# Fitting an antibody Fv to a LuxR-type helix-turn-helix domain

A site that mixes aliphatic side chains with exposed backbone poses a double problem: a binder has to cover the greasy surface without stranding the polar groups beside it. That was the situation on this target, an HTH LuxR-type domain-containing protein from Bacillaceae. All structures and binding outcomes here were computed, not measured.

Target: MITLTPKEQEVLQRIAEDKTNNDISEELGISKRTVEHHISSIIRKLNVDSRVGAVVIAIKIGLLHI

Starting Fv: VH: QVQLVQSGSEVKKPGASVKVSCKASGYTFTDFVISWVRQAPGQGLEWMGWILPELNITKYGNNLQGRVTVTTDTSTATAYMEVRSLTSDDTAVYYCARNIGSGYLGTMDVWGQGTLVTVSS VL: DVVMTQSPLSLPVTLGQPASISCRSSQSLLYSNGINLLNWFQQRPGQSPRRLIYKASNRDSGVPDRFSGSGSGTTFTLKISRVEAEDVGIYYCMQDPTQPYTFGQGTKVEIK

Backbone model:
Amino acid sequence: MITLTPKEQEVLQRIAEDKTNNDISEELGISKRTVEHHISSIIRKLNVDSRVGAVVIAIKIGLLHI
Amino acid sequence: QVQLVQSGSEVKKPGASVKVSCKASGYTFTDFVISWVRQAPGQGLEWMGWILPELNITKYGNNLQGRVTVTTDTSTATAYMEVRSLTSDDTAVYYCARNIGSGYLGTMDVWGQGTLVTVSS
Amino acid sequence: DVVMTQSPLSLPVTLGQPASISCRSSQSLLYSNGINLLNWFQQRPGQSPRRLIYKASNRDSGVPDRFSGSGSGTTFTLKISRVEAEDVGIYYCMQDPTQPYTFGQGTKVEIK
């Protein structure tokens, strides 16, 4: 089973809210580079091609709720 | 109209396996998770696992992991659930249910009619 | 696993009177965006379950407005404002923020 870290979950939630990497960086108090690392990890863990694909799959499998 | 139609009832002996089918219609089969839930006679509901056909991703419940396998055949829009090494405790009605792919309308919005599996010696 | 506890387990009711079913979870079902991830299902005799309520208070299409859900965090309630004969059956709550998904034990509603 795929498991996102708490920070990955927070990042993914904000991607679903159509936030930019700068927005996410400011809201979570982490660098933009760190945001990009989380997004890359999420994409790899969910085996998708993009951050949009990550949101779609996460909703389908119940890792993300809206 | 979305519909999930399950295979007919089965009688099995302990130690055997059972495979229940769930044929979907009225929606794009690969887009949504199918969950499996069972109900022993006079008892409550127990979630067994789900499959997302699009990427063949599965998750199983804690009590049956190892004996349960869920699969799909996308060419026939059919999900399958197999329970191995049956015991009398596995006697139950087995349901399939769709989890909504839109995400914001929740889980298990449409259910199959159920398949009774009886395990007796 | 998140434990879901329903009360009462048996609920004899008089036709036309209100009924209330309680569901408590062992941990909060309040998601980070402020929604409560709690569902209610009805299972009529001899039938498969039917979802009535999702996200604690949203009625599914085709569910009569005499059914209402409320609550937040760990405590939730399903109310039937005026019980009708067709409401006989077993009602289950289920949480979905955490997998495995878990159900309450069920509340059997019958006409007395």

Numbering is sequential along each chain, not by an antibody scheme. Initially, VH covered target I57 and I61 and formed a salt bridge from VH E54 to target K60, while VL hydrogen-bonded to the target's C-terminal tail. Each design was compared with the parent, meaning the best design up to that point.

## 1. VL P97Q and Q99Y

In CDR-L3, P97 grazed target H65, and Q99 hydrogen-bonded to the backbone of target I61. Computationally, the mutant bound comparably to the parent, which was kept. Y99 preserved the hydrogen bond, while Q97 found no steady partner. VH gained contacts with target K60 and I61, without evident benefit.

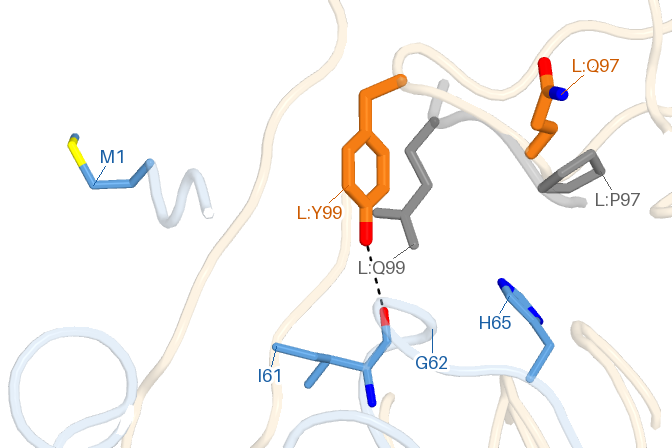
VL P97Q and Q99Y near target I61, G62 and H65, with old side chains gray, new ones orange and target residues blue. Here and below, any dashes link polar atoms that lie close in one sampled model; the text counts only contacts that most of the models share.

## 2. VH L52K and VL D96L

VH L52, in CDR-H2, rested against target I57 and I61, and VL D96 brushed target H65. The modelled interface was much less stable, and the pair was dropped. No reliable pose emerged. A charge against two isoleucines could be costly, though the VL mutation may also have contributed.

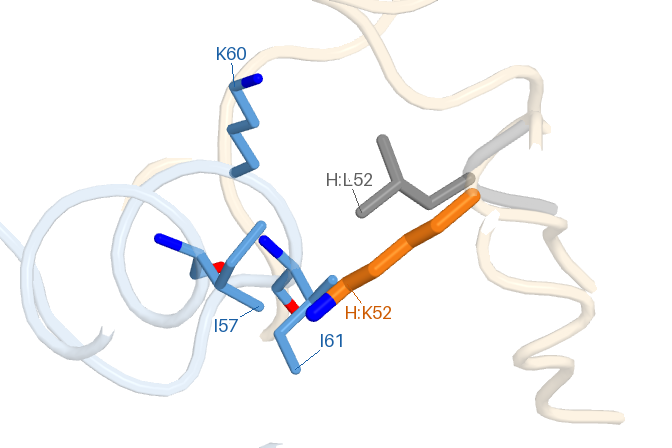
VH L52K, overlaid on the parent's pose, beside target I57, K60 and I61.

## 3. VH I57P and G103P

VH I57 lightly touched target I57, and G103, in CDR-H3, skimmed target I59. This design was flagged as probably far looser than the parent and was discarded. It could not be placed confidently. Proline restricts the backbone and removes an amide hydrogen, so either loop might have been distorted.

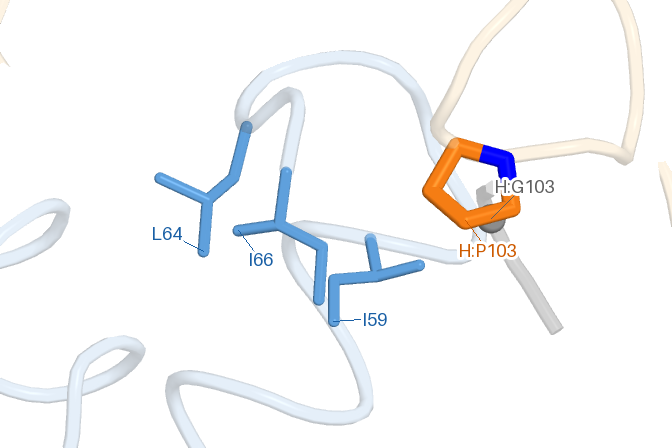
VH G103P near target I59, L64 and I66.

## 4. VH L52F and VL L37Q

VH L52 covered target I57 and I61, while VL L37, in CDR-L1, leaned on target H65. Predicted affinity trailed the parent's by a wide margin, so neither was kept. Without a trustworthy pose, the effect of a larger VH side chain could not be separated from that of a more polar VL one.

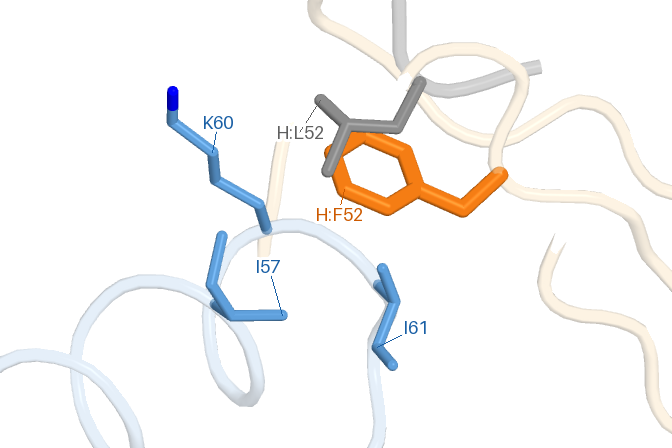
VH L52F beside target I57, K60 and I61.

## 5. VH L55I and K59F

L55 lay against target I57, and K59 against target M1. In the calculation, the mutant bound about as well as the parent, which stayed. Both replacements kept those partners, and neighboring VH contacts with target K60 and I61 appeared. These look like tolerated swaps of one nonpolar contact for another.

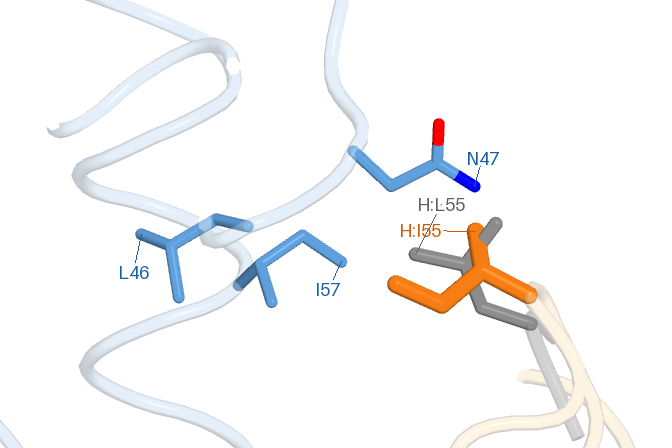
VH L55I near target L46, N47 and I57.

## 6. VH D31T and L52F

The backbone of D31, in CDR-H1, hydrogen-bonded to target K60, and L52 sat on target I57 and I61. The interface was predicted to be less stable, and the parent was retained. F52 extended its packing to target K60, but T31 hardly reached that lysine. Losing the hydrogen bond and a nearby negative charge may have outweighed the added packing.

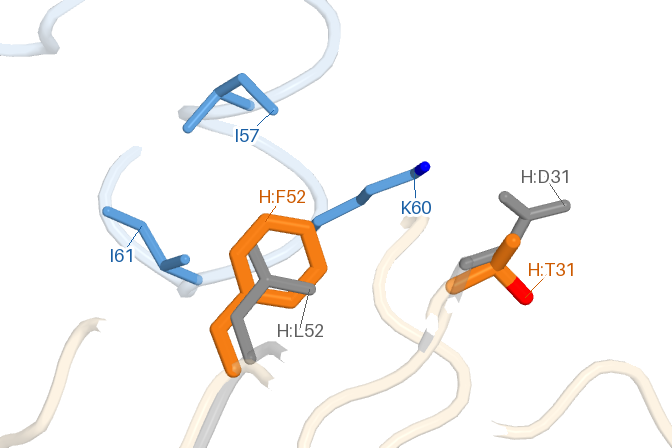
VH D31T and L52F around target I57, K60 and I61.

## 7. VH G103H and VL Y101N

VH G103 had a faint contact with target I59, as did VL Y101 with target I61 and G62. The prediction pointed to much looser binding, and both were abandoned. No dependable pose was found. As in design 3, CDR-H3 may have needed glycine's small size or flexibility, but neither design isolated that change.

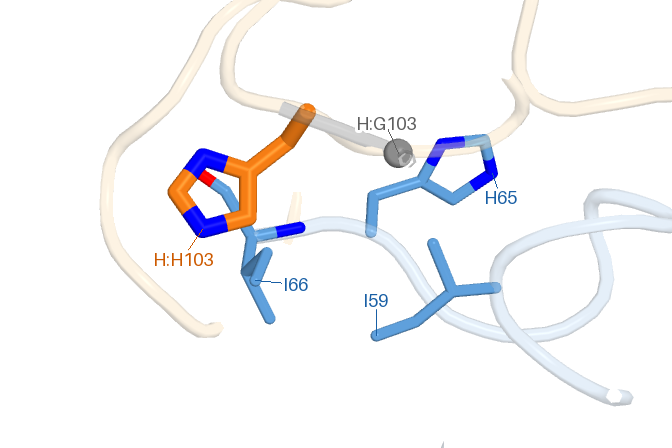
VH G103H, overlaid on the parent's pose, near target I59, H65 and I66.

## 8. VL S32N and P97Q

S32 just reached target Q13, and P97 just reached target H65. Expected affinity roughly equalled the parent's, so nothing was carried forward. N32 stayed marginal. The Q97 backbone bonded to target H65 and VL I35 packed against it, but VL Y31 lost its bond to that residue's backbone, perhaps cancelling the gains.

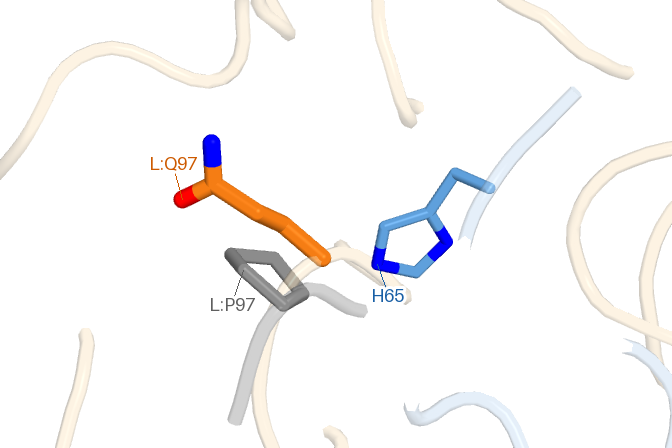
VL P97Q beside target H65.

## 9. VH L55K and I57L

In CDR-H2, L55 packed against target I57, which VH I57 only grazed. Computationally, this pair bound more favorably and became the new parent. K55 kept the packing and added hydrogen bonds with target N47, including its backbone. L57 settled onto target I2 and L46, and VH T58 paired backbone to backbone with target I2. Together, the mutations apparently widened the interface with both polar and nonpolar contacts.

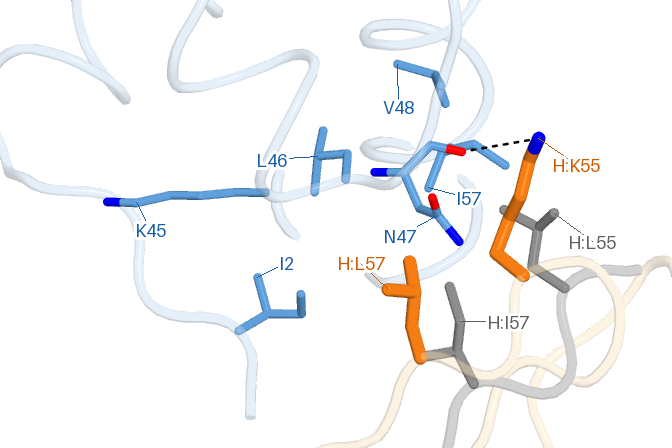
VH L55K and I57L among target I2, L46, N47 and I57.

## 10. VH L52V and S102R

L52 still covered target I57 and I61. In this parent, S102 hydrogen-bonded to target H65 and the backbone of target L64. The computed interface was far less stable, and the mutations were rejected. V52 scarcely reached the isoleucines, and R102 had no lasting partner. VH contacts grew around target K60 but were lost at target L46, I57 and I61. Valine was plausibly too short, and arginine too bulky for serine's role.

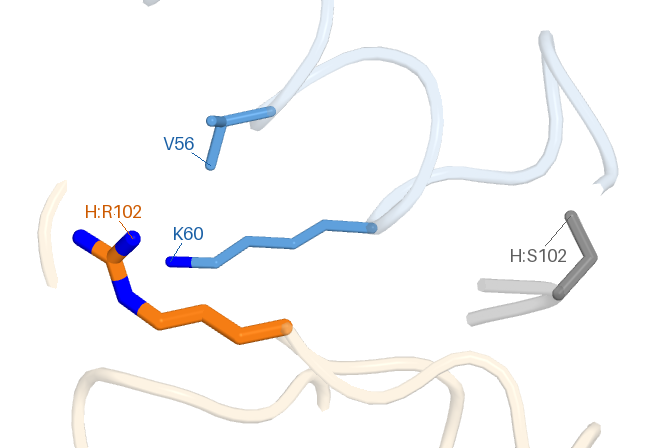
VH S102R near target V56 and K60, with the parent overlaid on the new pose.

## 11. VH L52F and VL P97Y

VH L52 contacted target I57 and I61, while VL P97 sat at the edge of target H65. This design was flagged as probably tighter and replaced the parent. F52 spanned target I57, K60 and I61, and the Y97 backbone hydrogen-bonded to target H65. VH W50 and T58 also gained contacts with the target's N-terminus. L52F had fared poorly in designs 4 and 6, so its value may depend on the accompanying mutations or the altered CDR-H2.

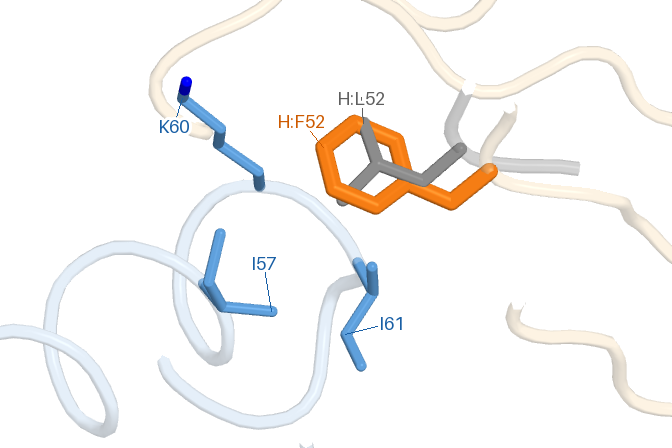
VH L52F against target I57, K60 and I61.

## 12. VL N33L and Y101I

N33, in CDR-L1, hydrogen-bonded to the backbone of target H65, and Y101 brushed target I61 and G62. Predicted affinity fell far below the parent's, so the pair went no further. Neither replacement held a steady contact. Leucine's side chain cannot hydrogen-bond, which probably mattered, although Y101 had also been replaced in the much poorer design 7.

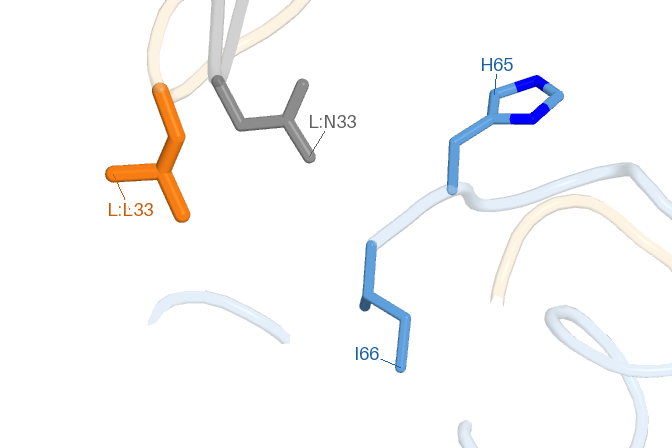
VL N33L near target H65 and I66.

## 13. VH G101S and Y104G

In CDR-H3, G101 had no consistent target contact, and Y104 by now only skimmed target I66. In the model, the mutant bound more favorably, and it became the parent. S101 lightly touched target I59, K60 and I66, while G104 remained marginal at target I66. Such faint contacts do not explain the gain, though a change in loop shape might.

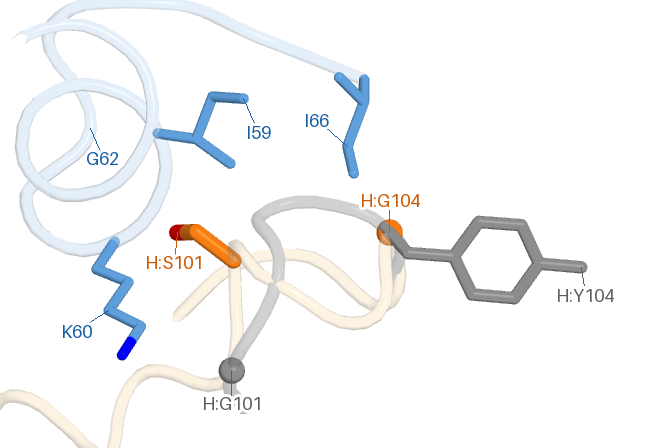
VH G101S and Y104G near target I59, K60 and I66, with the parent overlaid on the new pose.

## 14. VL Y31H and I35M

Y31 hydrogen-bonded to target Q13 and the backbone of target H65, and also packed against that histidine. I35 grazed target H65 and I66. The modelled interface became much less stable, and the parent stood. H31 kept the packing but neither hydrogen bond, presumably lacking tyrosine's reach. M35 only brushed target I66.

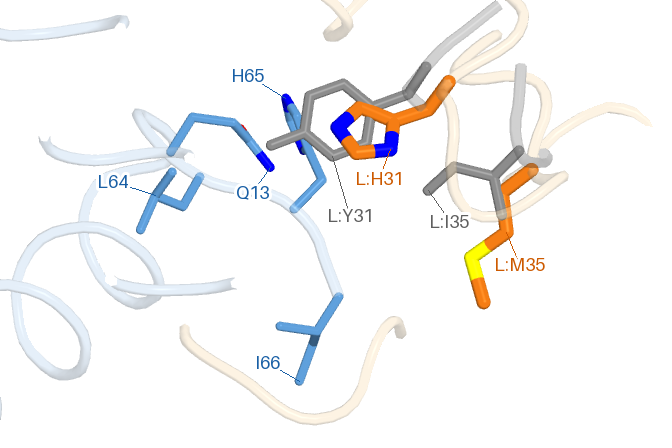
VL Y31H and I35M near target Q13, H65 and I66.

## 15. VH V33T and L57F

V33 rested on target I61, and L57 on target I2 and L46. Predicted binding was practically indistinguishable from that of the parent, which was kept. T33, shaped like valine, preserved its contact. F57 additionally reached target N47, but VH T58 lost its bond to the target M1 backbone, possibly an even trade.

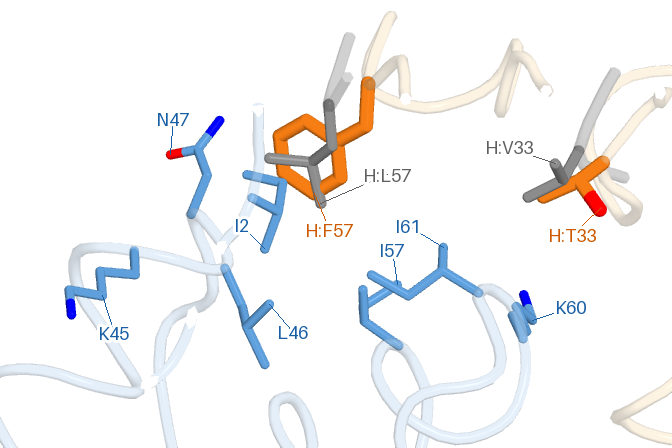
VH V33T and L57F near target I2, L46, N47 and I61.

## 16. VL N33D and Y97F

N33 bonded to the backbone of target H65, while Y97 used its own backbone to bond to the same residue. Computed affinity trailed the parent's, and neither mutation was adopted. Both bonds disappeared. Aspartate, like leucine earlier, lacks asparagine's side-chain donor, a plausible reason for the first loss. The missing hydroxyl in F97 does not directly explain the second.

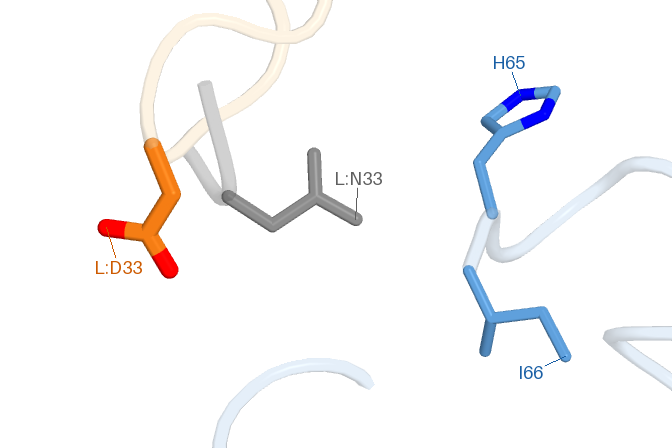
VL N33D near target H65 and I66.

## What this target wants from a binder

The best design overall was design 13, carrying VH L52F, L55K, I57L, G101S and Y104G, plus VL P97Y. It was predicted to bind far better than the starting Fv, with a confidently modelled interface.

Final Fv: VH: QVQLVQSGSEVKKPGASVKVSCKASGYTFTDFVISWVRQAPGQGLEWMGWIFPEKNLTKYGNNLQGRVTVTTDTSTATAYMEVRSLTSDDTAVYYCARNISSGGLGTMDVWGQGTLVTVSS VL: DVVMTQSPLSLPVTLGQPASISCRSSQSLLYSNGINLLNWFQQRPGQSPRRLIYKASNRDSGVPDRFSGSGSGTTFTLKISRVEAEDVGIYYCMQDYTQPYTFGQGTKVEIK

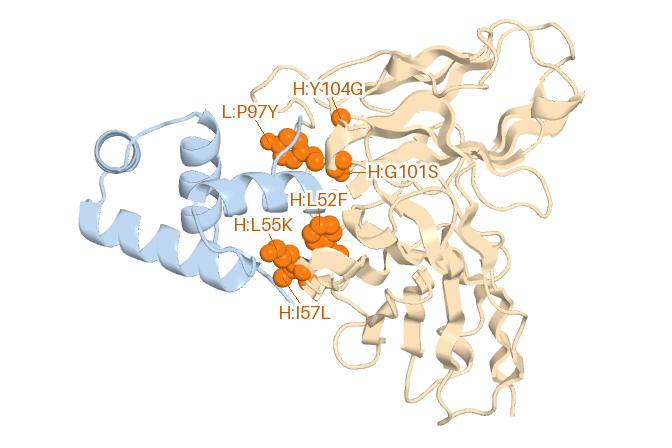
The final complex, with the target pale blue, the binder pale orange and side chains that differ from the start as orange spheres.

The predictions favored nonpolar cover over target I57 and I61, supplied by VH V33, W50 and F52, with acidic VH E54 beside target K60. At VH 52, leucine or, in the right context, phenylalanine suited the patch. They also favored long, polar VH K55 reaching target N47, hydrophobic VH L57 on target I2 and L46, and backbone pairing through VH T58.

Along the target's tail, the models favored hydrogen-bond partners: VL Y31, N33 and Y97 around target H65, VL K55 at the target I66 backbone and VL Q99 at the target I61 backbone. VL L37 added packing against the histidine.

The predictions argued against lysine or valine at VH 52, arginine at VH 102, and replacing VH G103 or VL Y31, N33 or Y101. Because mutations always came in pairs, these warnings remain inferences about the individual positions.